Engineer: The target is a DUF6314 domain-containing protein from Palleronia.

Target sequence: MTPQLEDFEGAWRLTRIVADRRDTPDANFTGSARFTPDGPVLRYVETGRLEMGETVLEAEQSHLWRMDGNRFRVCFADGRPFHSFDASVLQPEARHDCAPDLYLVRYDFTAWPAWTAEWTVTGPRKDYVATSRYSRPDR

Starting binder: MRELEVRAVDRKDGRVVDEMRLRTDSTPPVVIYLPASDSEVRVVDVATGRVLSVSDDDRVEIA

A model of the two together, with the target as the first chain:
């Protein structure tokens, strides 16, 4: 069964590895994410530690998630569309095309409640893959 | 301790389209990945409001 919007609600353990093909050490993020209801939307907030080489910093970022017909719709913090994907598919793909750059995401819900998002980003000045892994904090 | 805001700003209308907040005690180069292409990336010191860096690249160095 595919996850419904409400199935994302609550806290998640989050790890992310960013592999940058521009000859840079991998960036590692370790922290948590939370989806909080706000009317028909879920507010997504992630917080954690970002490590690259010897550099360590705390980071926070947010997005909005909503249901739009048979699709999940993800928006930037100001409500502008970011991407959308089919809510009836366990491994949906989506595209965020802002020429000259291309952002592709692959979600994988086959091991729910563990799930992943893999962003592949290419462009004249961008060439990286960011793989995020989500799991519930208990167990 | 330094609090920074990394903002992706739409080149046409100047609206902030994505943002990330950072806290750090150091100044070494940092790579920040924001999925907001066709945007200008600005690093802002939260305490002063000063823009510390402007980049066309997701990889933003914090001085």
């Amino acid at each position: 069964m595919t996850p419904q919007l409400e199935d994302f609600e609550g806290a998640w353990r989050l790890t992310r590895i960013v592999a940058d093909r521009r000859d840079t050490p991998d960036a590692n993020f370790t922290g948590s994410a939370r989806f909080t209801p706000d009317g028909p939307v879920l507010r997504y907030v992630e917080t954690g530690r970002l490590e690259m080489g010897e550099t360590v910093l705390e980071a926070e970022q947010s997005h909005l998630w909503r249901m739009d017909g048979n699709r999940f719709r993800v928006c930037f913090a100001d409500g502008r569309p970011f991407h959308s994907f089919d809510a009836s598919v366990l491994q949906p793909e989506a595209r965020h095309d802002c020429a000259p750059d291309l952002y592709l995401v692959r979600y994988d819900f086959t091991a729910w409640p563990a799930w992943t998002a893999e962003w592949t980003v290419t462009g004249p000045r961008k060439d990286y893959v960011a793989t995020s892994r989500y799991s519930r904090p208990d167990r | 301790m330094r609090e920074l805001e990394v903002r992706a700003v739409d080149r046409k209308d100047g609206r902030v389209v994505d943002e990330m907040r950072l806290r750090t005690d150091s100044t070494p180069p940092v790579v920040i990945y924001l999925p907001a292409s066709d945007s200008e990336v600005r690093v802002v010191d939260v305490a002063t409001g000063r823009v510390l860096s402007v980049s066309d690249d997701d990889r933003v160095e914090i001085a």

Every structure and binding outcome here comes from computation, not experiment.

The first trial changes the binder with R21A in strand 2 and S37P in a loop. What happens?

Analyst: Predicted binding is much stronger, and this becomes the template, the design that further substitutions build on. Position 21 hydrogen-bonds to target E60 backbone to backbone, which alanine does too. S37 only grazed target C98, whereas P37 rests against target Y103. Proline may offer that ring a nonpolar surface while stiffening the loop, but the two substitutions share the credit.

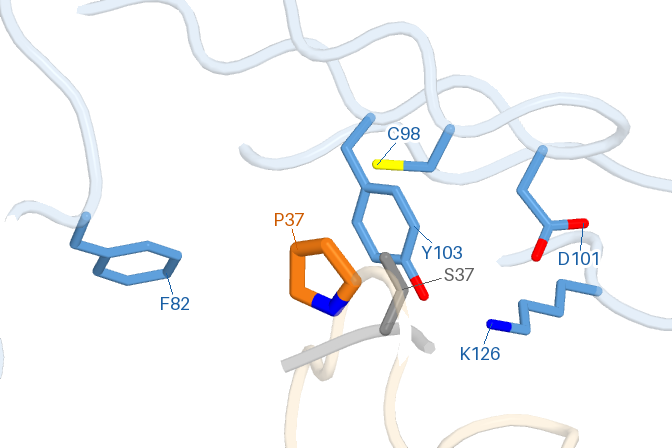
S37P beside target F82, C98, Y103 and K126, with the old side chain gray, the new one orange and target residues blue. Throughout, dashed lines are the polar contacts of just the one model drawn; a bond that most other predictions lack is treated as absent in the text.

Engineer: What about V17R in strand 2, A36Y in a loop and R59D in strand 6?

Analyst: Computed binding goes down sharply, and the binder cannot be placed reliably. R59 had a salt bridge with target D20, which aspartate would probably repel. R17 could likewise be repelled by target R80, and Y36 adds bulk near target Y103. Any of these may contribute.

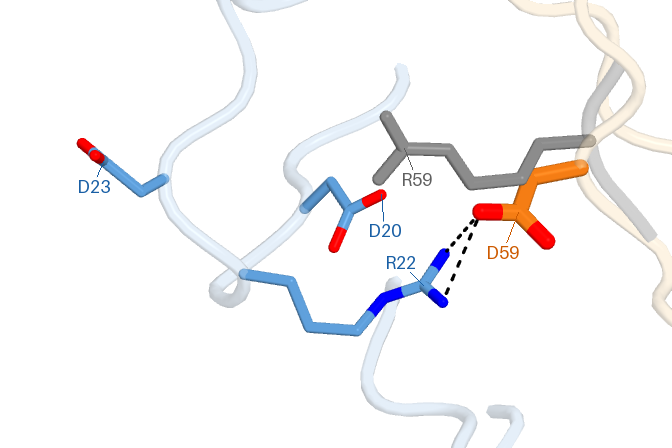
R59D with target D20, R22 and D23.

Engineer: And L22P in strand 2 with D58S in a loop?

Analyst: They are predicted to be strongly deleterious, with no dependable model of the complex. L22 lay against target L57 and A59, and proline may distort its strand. D58 hydrogen-bonded to target Y103 and Y128 and paired with target K126, a network that short, uncharged serine is unlikely to sustain.

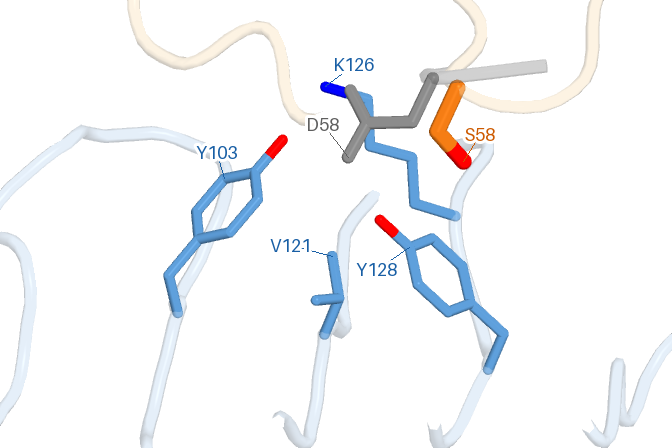
D58S among target Y103, V121, K126 and Y128.

Engineer: How does V31N in strand 3 fare with the loop substitutions A36I and D38G?

Analyst: Predicted affinity is lower. Position 31 trades nonpolar contact with target M52 for a backbone hydrogen bond to target T55, and I36 makes only glancing contacts. Position 38 leaves target C98, its backbone bonding to target K126 instead. The new bonds may not repay the lost packing.

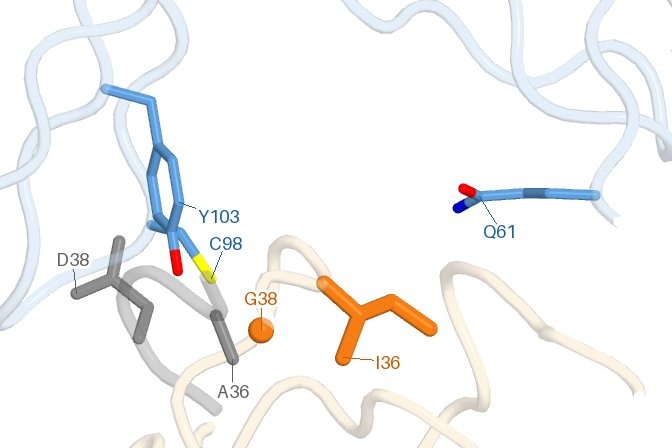
D38G and A36I near target Q61, C98 and Y103, with the old binder laid onto the new pose.

Engineer: What do V17Y and P37E do?

Analyst: They are expected to hurt considerably. Y17 lies more fully against target F76 and R80, while E37 leaves target Y103 to hydrogen-bond with target H96. Binder D18 also loses its bond to target H63. Those losses, or a looser loop without proline, may outweigh the added contacts.

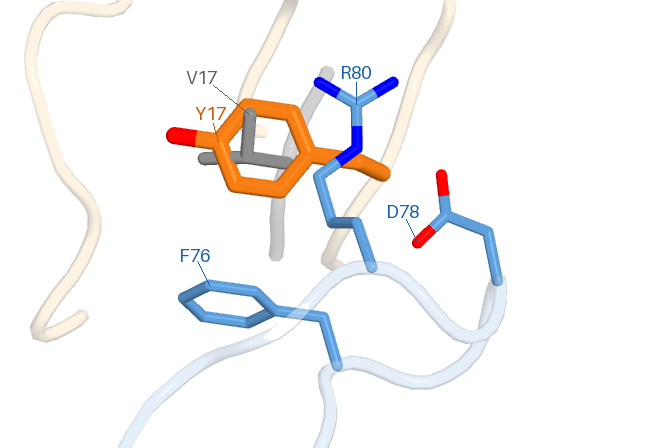
V17Y beside target F76, D78 and R80.

Engineer: Suppose the strand 2 neighbors change together, as V17W and D18Y.

Analyst: Predicted binding is far weaker, and no trustworthy bound arrangement emerges. V17 only brushed the target, but D18 hydrogen-bonded to target Q61 and H63. Two large rings plausibly crowd a site that suits a small carboxylate.

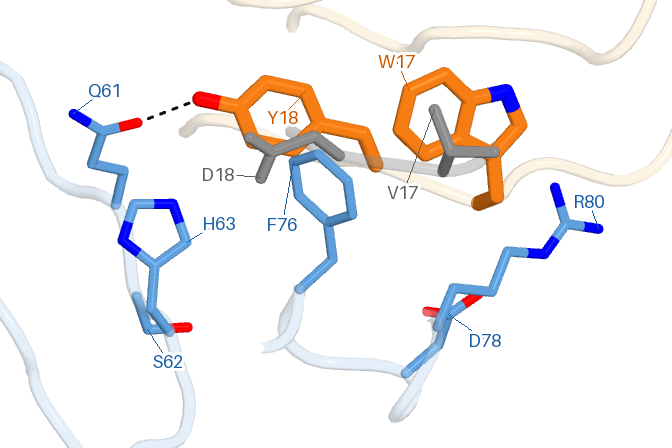
D18Y and V17W with target Q61, H63, F76 and R80.

Engineer: What about R42Q in strand 4 and D57A in a loop?

Analyst: The pair is predicted to be neutral, so the template stays. Neither residue at 42 consistently reaches the target. A57 gives up the salt bridge to target R22 but still leans on target R125, and binder R59 loses its bridge to target D20. Both bridges seem dispensable in this setting.

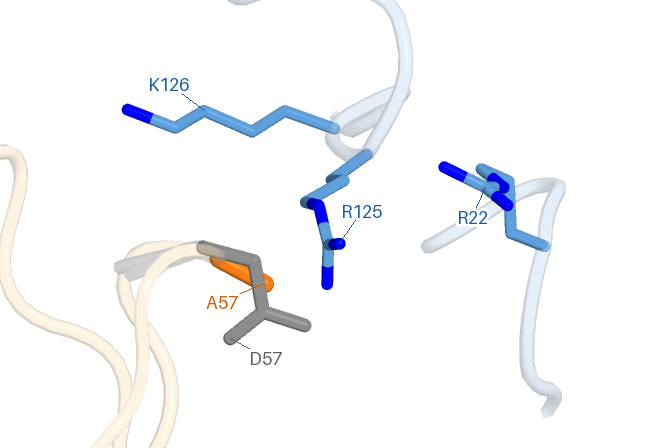
D57A with target R22, R125 and K126.

Engineer: How does P35V, in strand 3, do alone?

Analyst: Computed binding goes up, and V35 joins the template. Proline sat against target Y103, while valine also reaches target F82 and W119. Its branched, nonpolar side chain favors strands and probably fits this aromatic patch better. Elsewhere, binder D10 and D13 gain salt bridges to target R80.

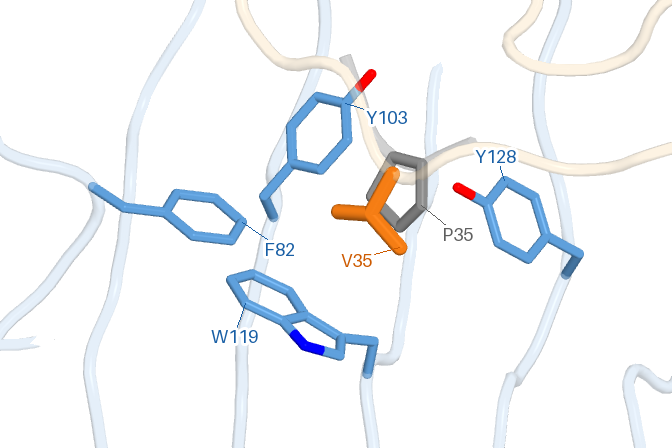
P35V among target F82, Y103, W119 and Y128.

Engineer: And L34M, next door in strand 3, with D57A?

Analyst: Predicted affinity is much lower. Methionine, like leucine, only skims target Q61 and Y128. A57 loses the bridge to target R22 and most of its contact with target R125. Since D57A was tolerated earlier, suspicion falls on L34M, though its contacts offer no explanation.

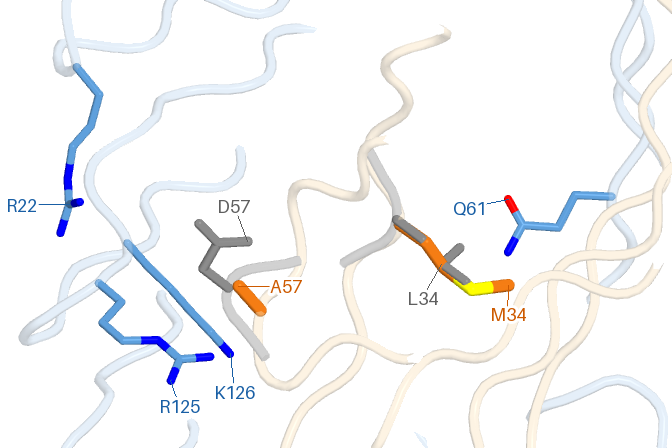
D57A and L34M with target R22, Q61, R125 and K126.

Engineer: This trial combines L34M with R15E and V51I, both in loops. What follows?

Analyst: The combination is predicted to be highly deleterious. E15 stays against target R80 and removes a pairing of like charges, which looks favorable. M34 remains marginal, and position 51 has no lasting contact either way. The contacts don't account for the result, but L34M is again present.

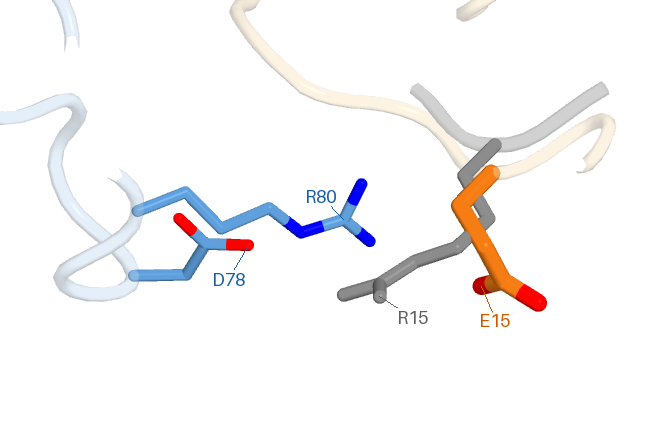
R15E beside target D78 and R80.

Engineer: What about E19V and M20L in strand 2, with P28R in a loop?

Analyst: Predicted binding is stronger, and all three enter the template. P28 hardly met target T55, whereas R28 lies along target E54 and forms a salt bridge with it. Position 19 stays peripheral, L20 touches target A59 more lightly than methionine did, and binder I32 gains contact with target L57. The new charge pair and valine's preference for strands are plausible causes, though neither is isolated.

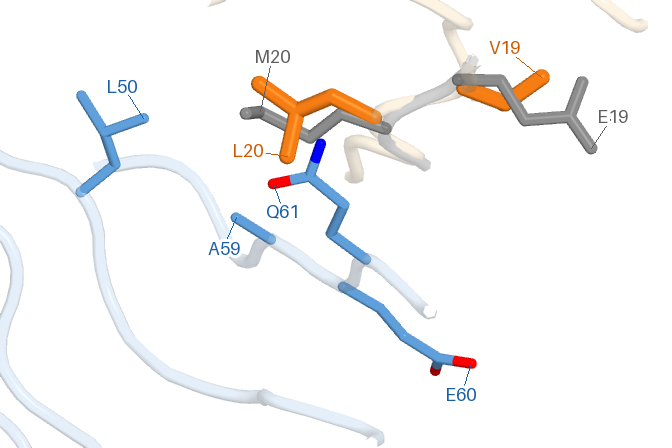
M20L and E19V with target L50, A59, E60 and Q61.

Engineer: What does D38G do by itself?

Analyst: It is expected to hurt badly. D38 hydrogen-bonded to target H96 and rested on target C98. Glycine loses the bond and nearly all that packing, and may also loosen the loop. This time the drop can be assigned to position 38.

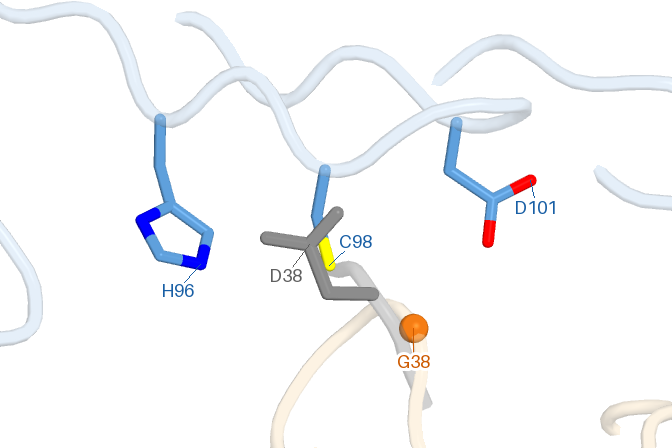
D38G near target H96, C98 and D101.

Engineer: And D38G together with D57A?

Analyst: Computed binding again falls far below the template's. The bond to target H96 disappears, and A57 exchanges target R22 and R125 for contact with target K126. D38G alone could account for a large drop, so this says little about position 57.

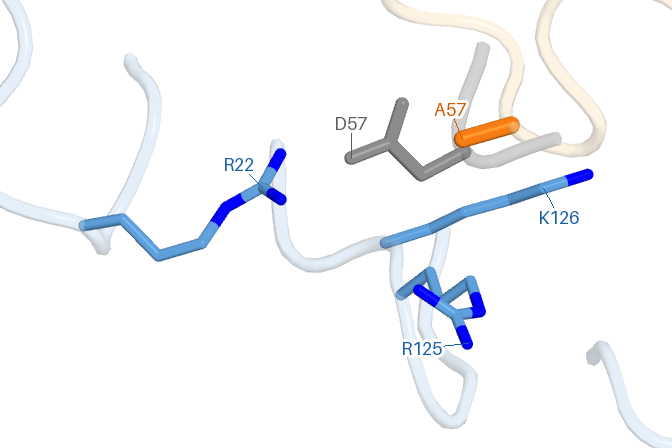
D57A beside target R22, R125 and K126.

Engineer: How about R15E with V60I in strand 6 and A63N at the binder's end?

Analyst: Predicted affinity is lower. Positions 60 and 63 make no stable target contact before or after, and E15 still lies against target R80. Binder I32 and D57 lose packing on target L57 and R125, respectively, which may matter. Neither trial with R15E rewards this seemingly sensible charge reversal, though neither tests it alone.

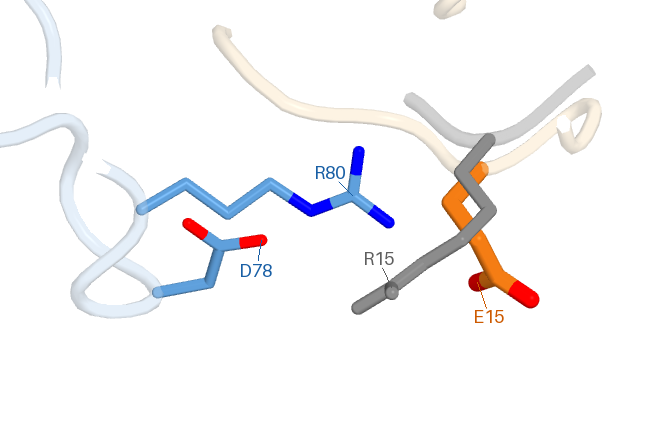
R15E with target D78 and R80.

Engineer: What comes of L20Y, L22S and R28K?

Analyst: Predicted binding is much weaker. Y20 gains contact with target Q61, and K28 keeps the salt bridge to target E54 without arginine's packing. Small, polar S22 no longer covers target L57 and A59. That lost hydrophobic contact is a likely cause, consistent with the trial containing L22P.

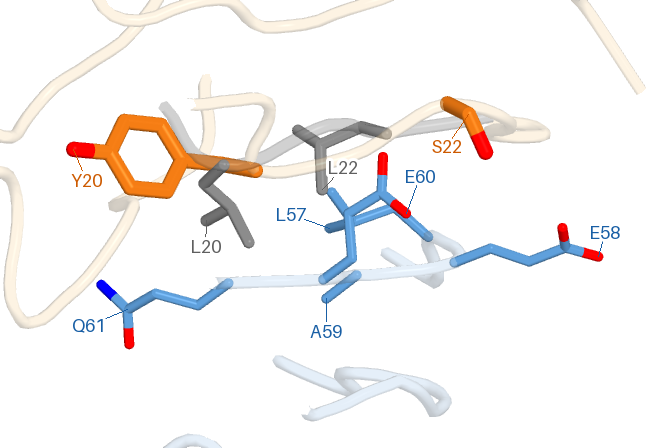
L20Y and L22S along target L57, E58, A59, E60 and Q61.

Engineer: And A21K alone?

Analyst: Computed binding is essentially unchanged, and the template keeps alanine. The backbone hydrogen bond to target E60 persists, and lysine adds no salt bridge despite its opposite charge. The backbone appears to do the work here.

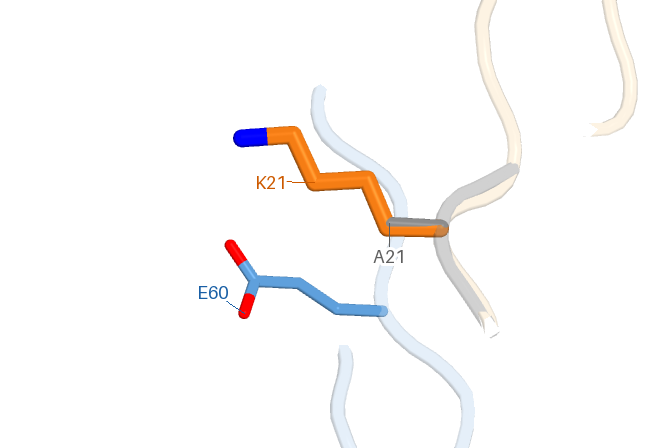
A21K beside target E60.

Engineer: What if A21K comes with D38T?

Analyst: Together they are predicted to be strongly deleterious. K21 keeps its backbone bond and now lies against target E60, but T38 loses the bond to target H96 and scarcely reaches target C98. With A21K neutral alone, D38T is the likely cause. Even a polar side chain of similar size seems unable to replace this aspartate.

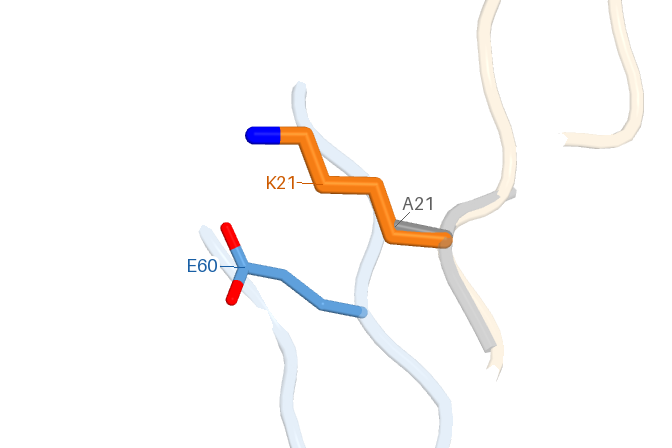
A21K with target E60.

Engineer: What does V19P do in strand 2?

Analyst: Predicted affinity is far lower. Both residues only graze target E60 and Q61, so direct contacts explain little. Proline lacks a backbone amide hydrogen and may disturb the strand that pairs with the target. Farther away, binder I32 slips off target L57 and binder P37 off target F82.

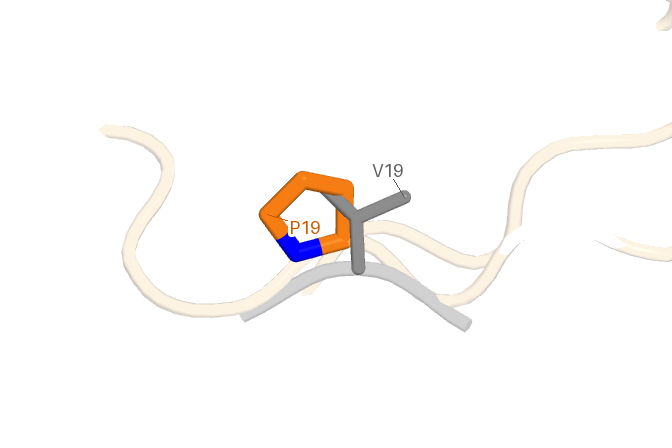
V19P, with no target residue close enough to be drawn.

Engineer: And L34M on its own?

Analyst: It is expected to hurt greatly. Leucine made little contact, while methionine here reaches target F82, Y103 and W119. However, binder D18 loses its bond to target H63, and binder R28 its bridge to target E54. All three trials with L34M do poorly whether or not methionine reaches that patch, so leucine may instead be supporting the binder's own shape.

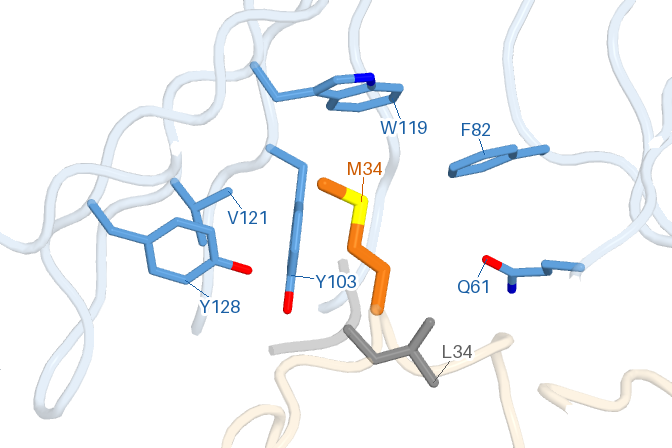
L34M among target Q61, F82, Y103, W119, V121 and Y128.

Engineer: Which design comes out best overall?

Analyst: The template carrying E19V, M20L, R21A, P28R, P35V and S37P. Its predicted binding is much stronger than the starting binder's, and its interface is modelled with confidence.

Final binder: MRELEVRAVDRKDGRVVDVLALRTDSTRPVVIYLVAPDSEVRVVDVATGRVLSVSDDDRVEIA

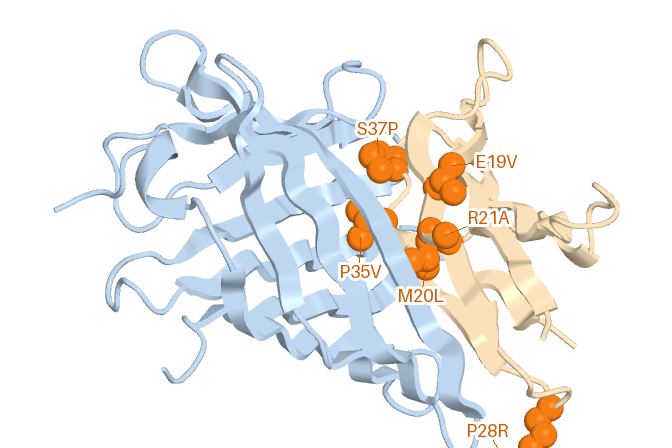
The final complex, with the target pale blue, the binder pale orange and side chains that differ from the start as orange spheres.

Engineer: What does this target want from a binder?

Analyst: The predictions favor a regular strand whose backbone at 21 and 23 pairs with target E60 and E58. Around it they favor nonpolar side chains, with binder L22, V30, V31 and I32 covering the surface around target M52, L57 and A59. Compact binder V35 and P37 suit the aromatic patch of target F82, Y103 and W119.

Among polar positions, the best evidence is for aspartate at 38, bonded to target H96. The favored design also has D18 bonded to target Q61 and H63, D58 to target Y103, K126 and Y128, and R28 to target E54, though these change only alongside other positions. Binder Y33 against target V18, D20 and Y128, and binder D10 and D13 facing target R80, are modelled contacts that no substitution tests.

The predictions argue against proline at 19, methionine at 34 and glycine or threonine at 38. Less directly, they disfavor large side chains at 17 and giving up leucine at 22. An added contact or a better-looking charge pair is not enough reason to expect stronger binding, especially if existing hydrogen bonds or packing are lost.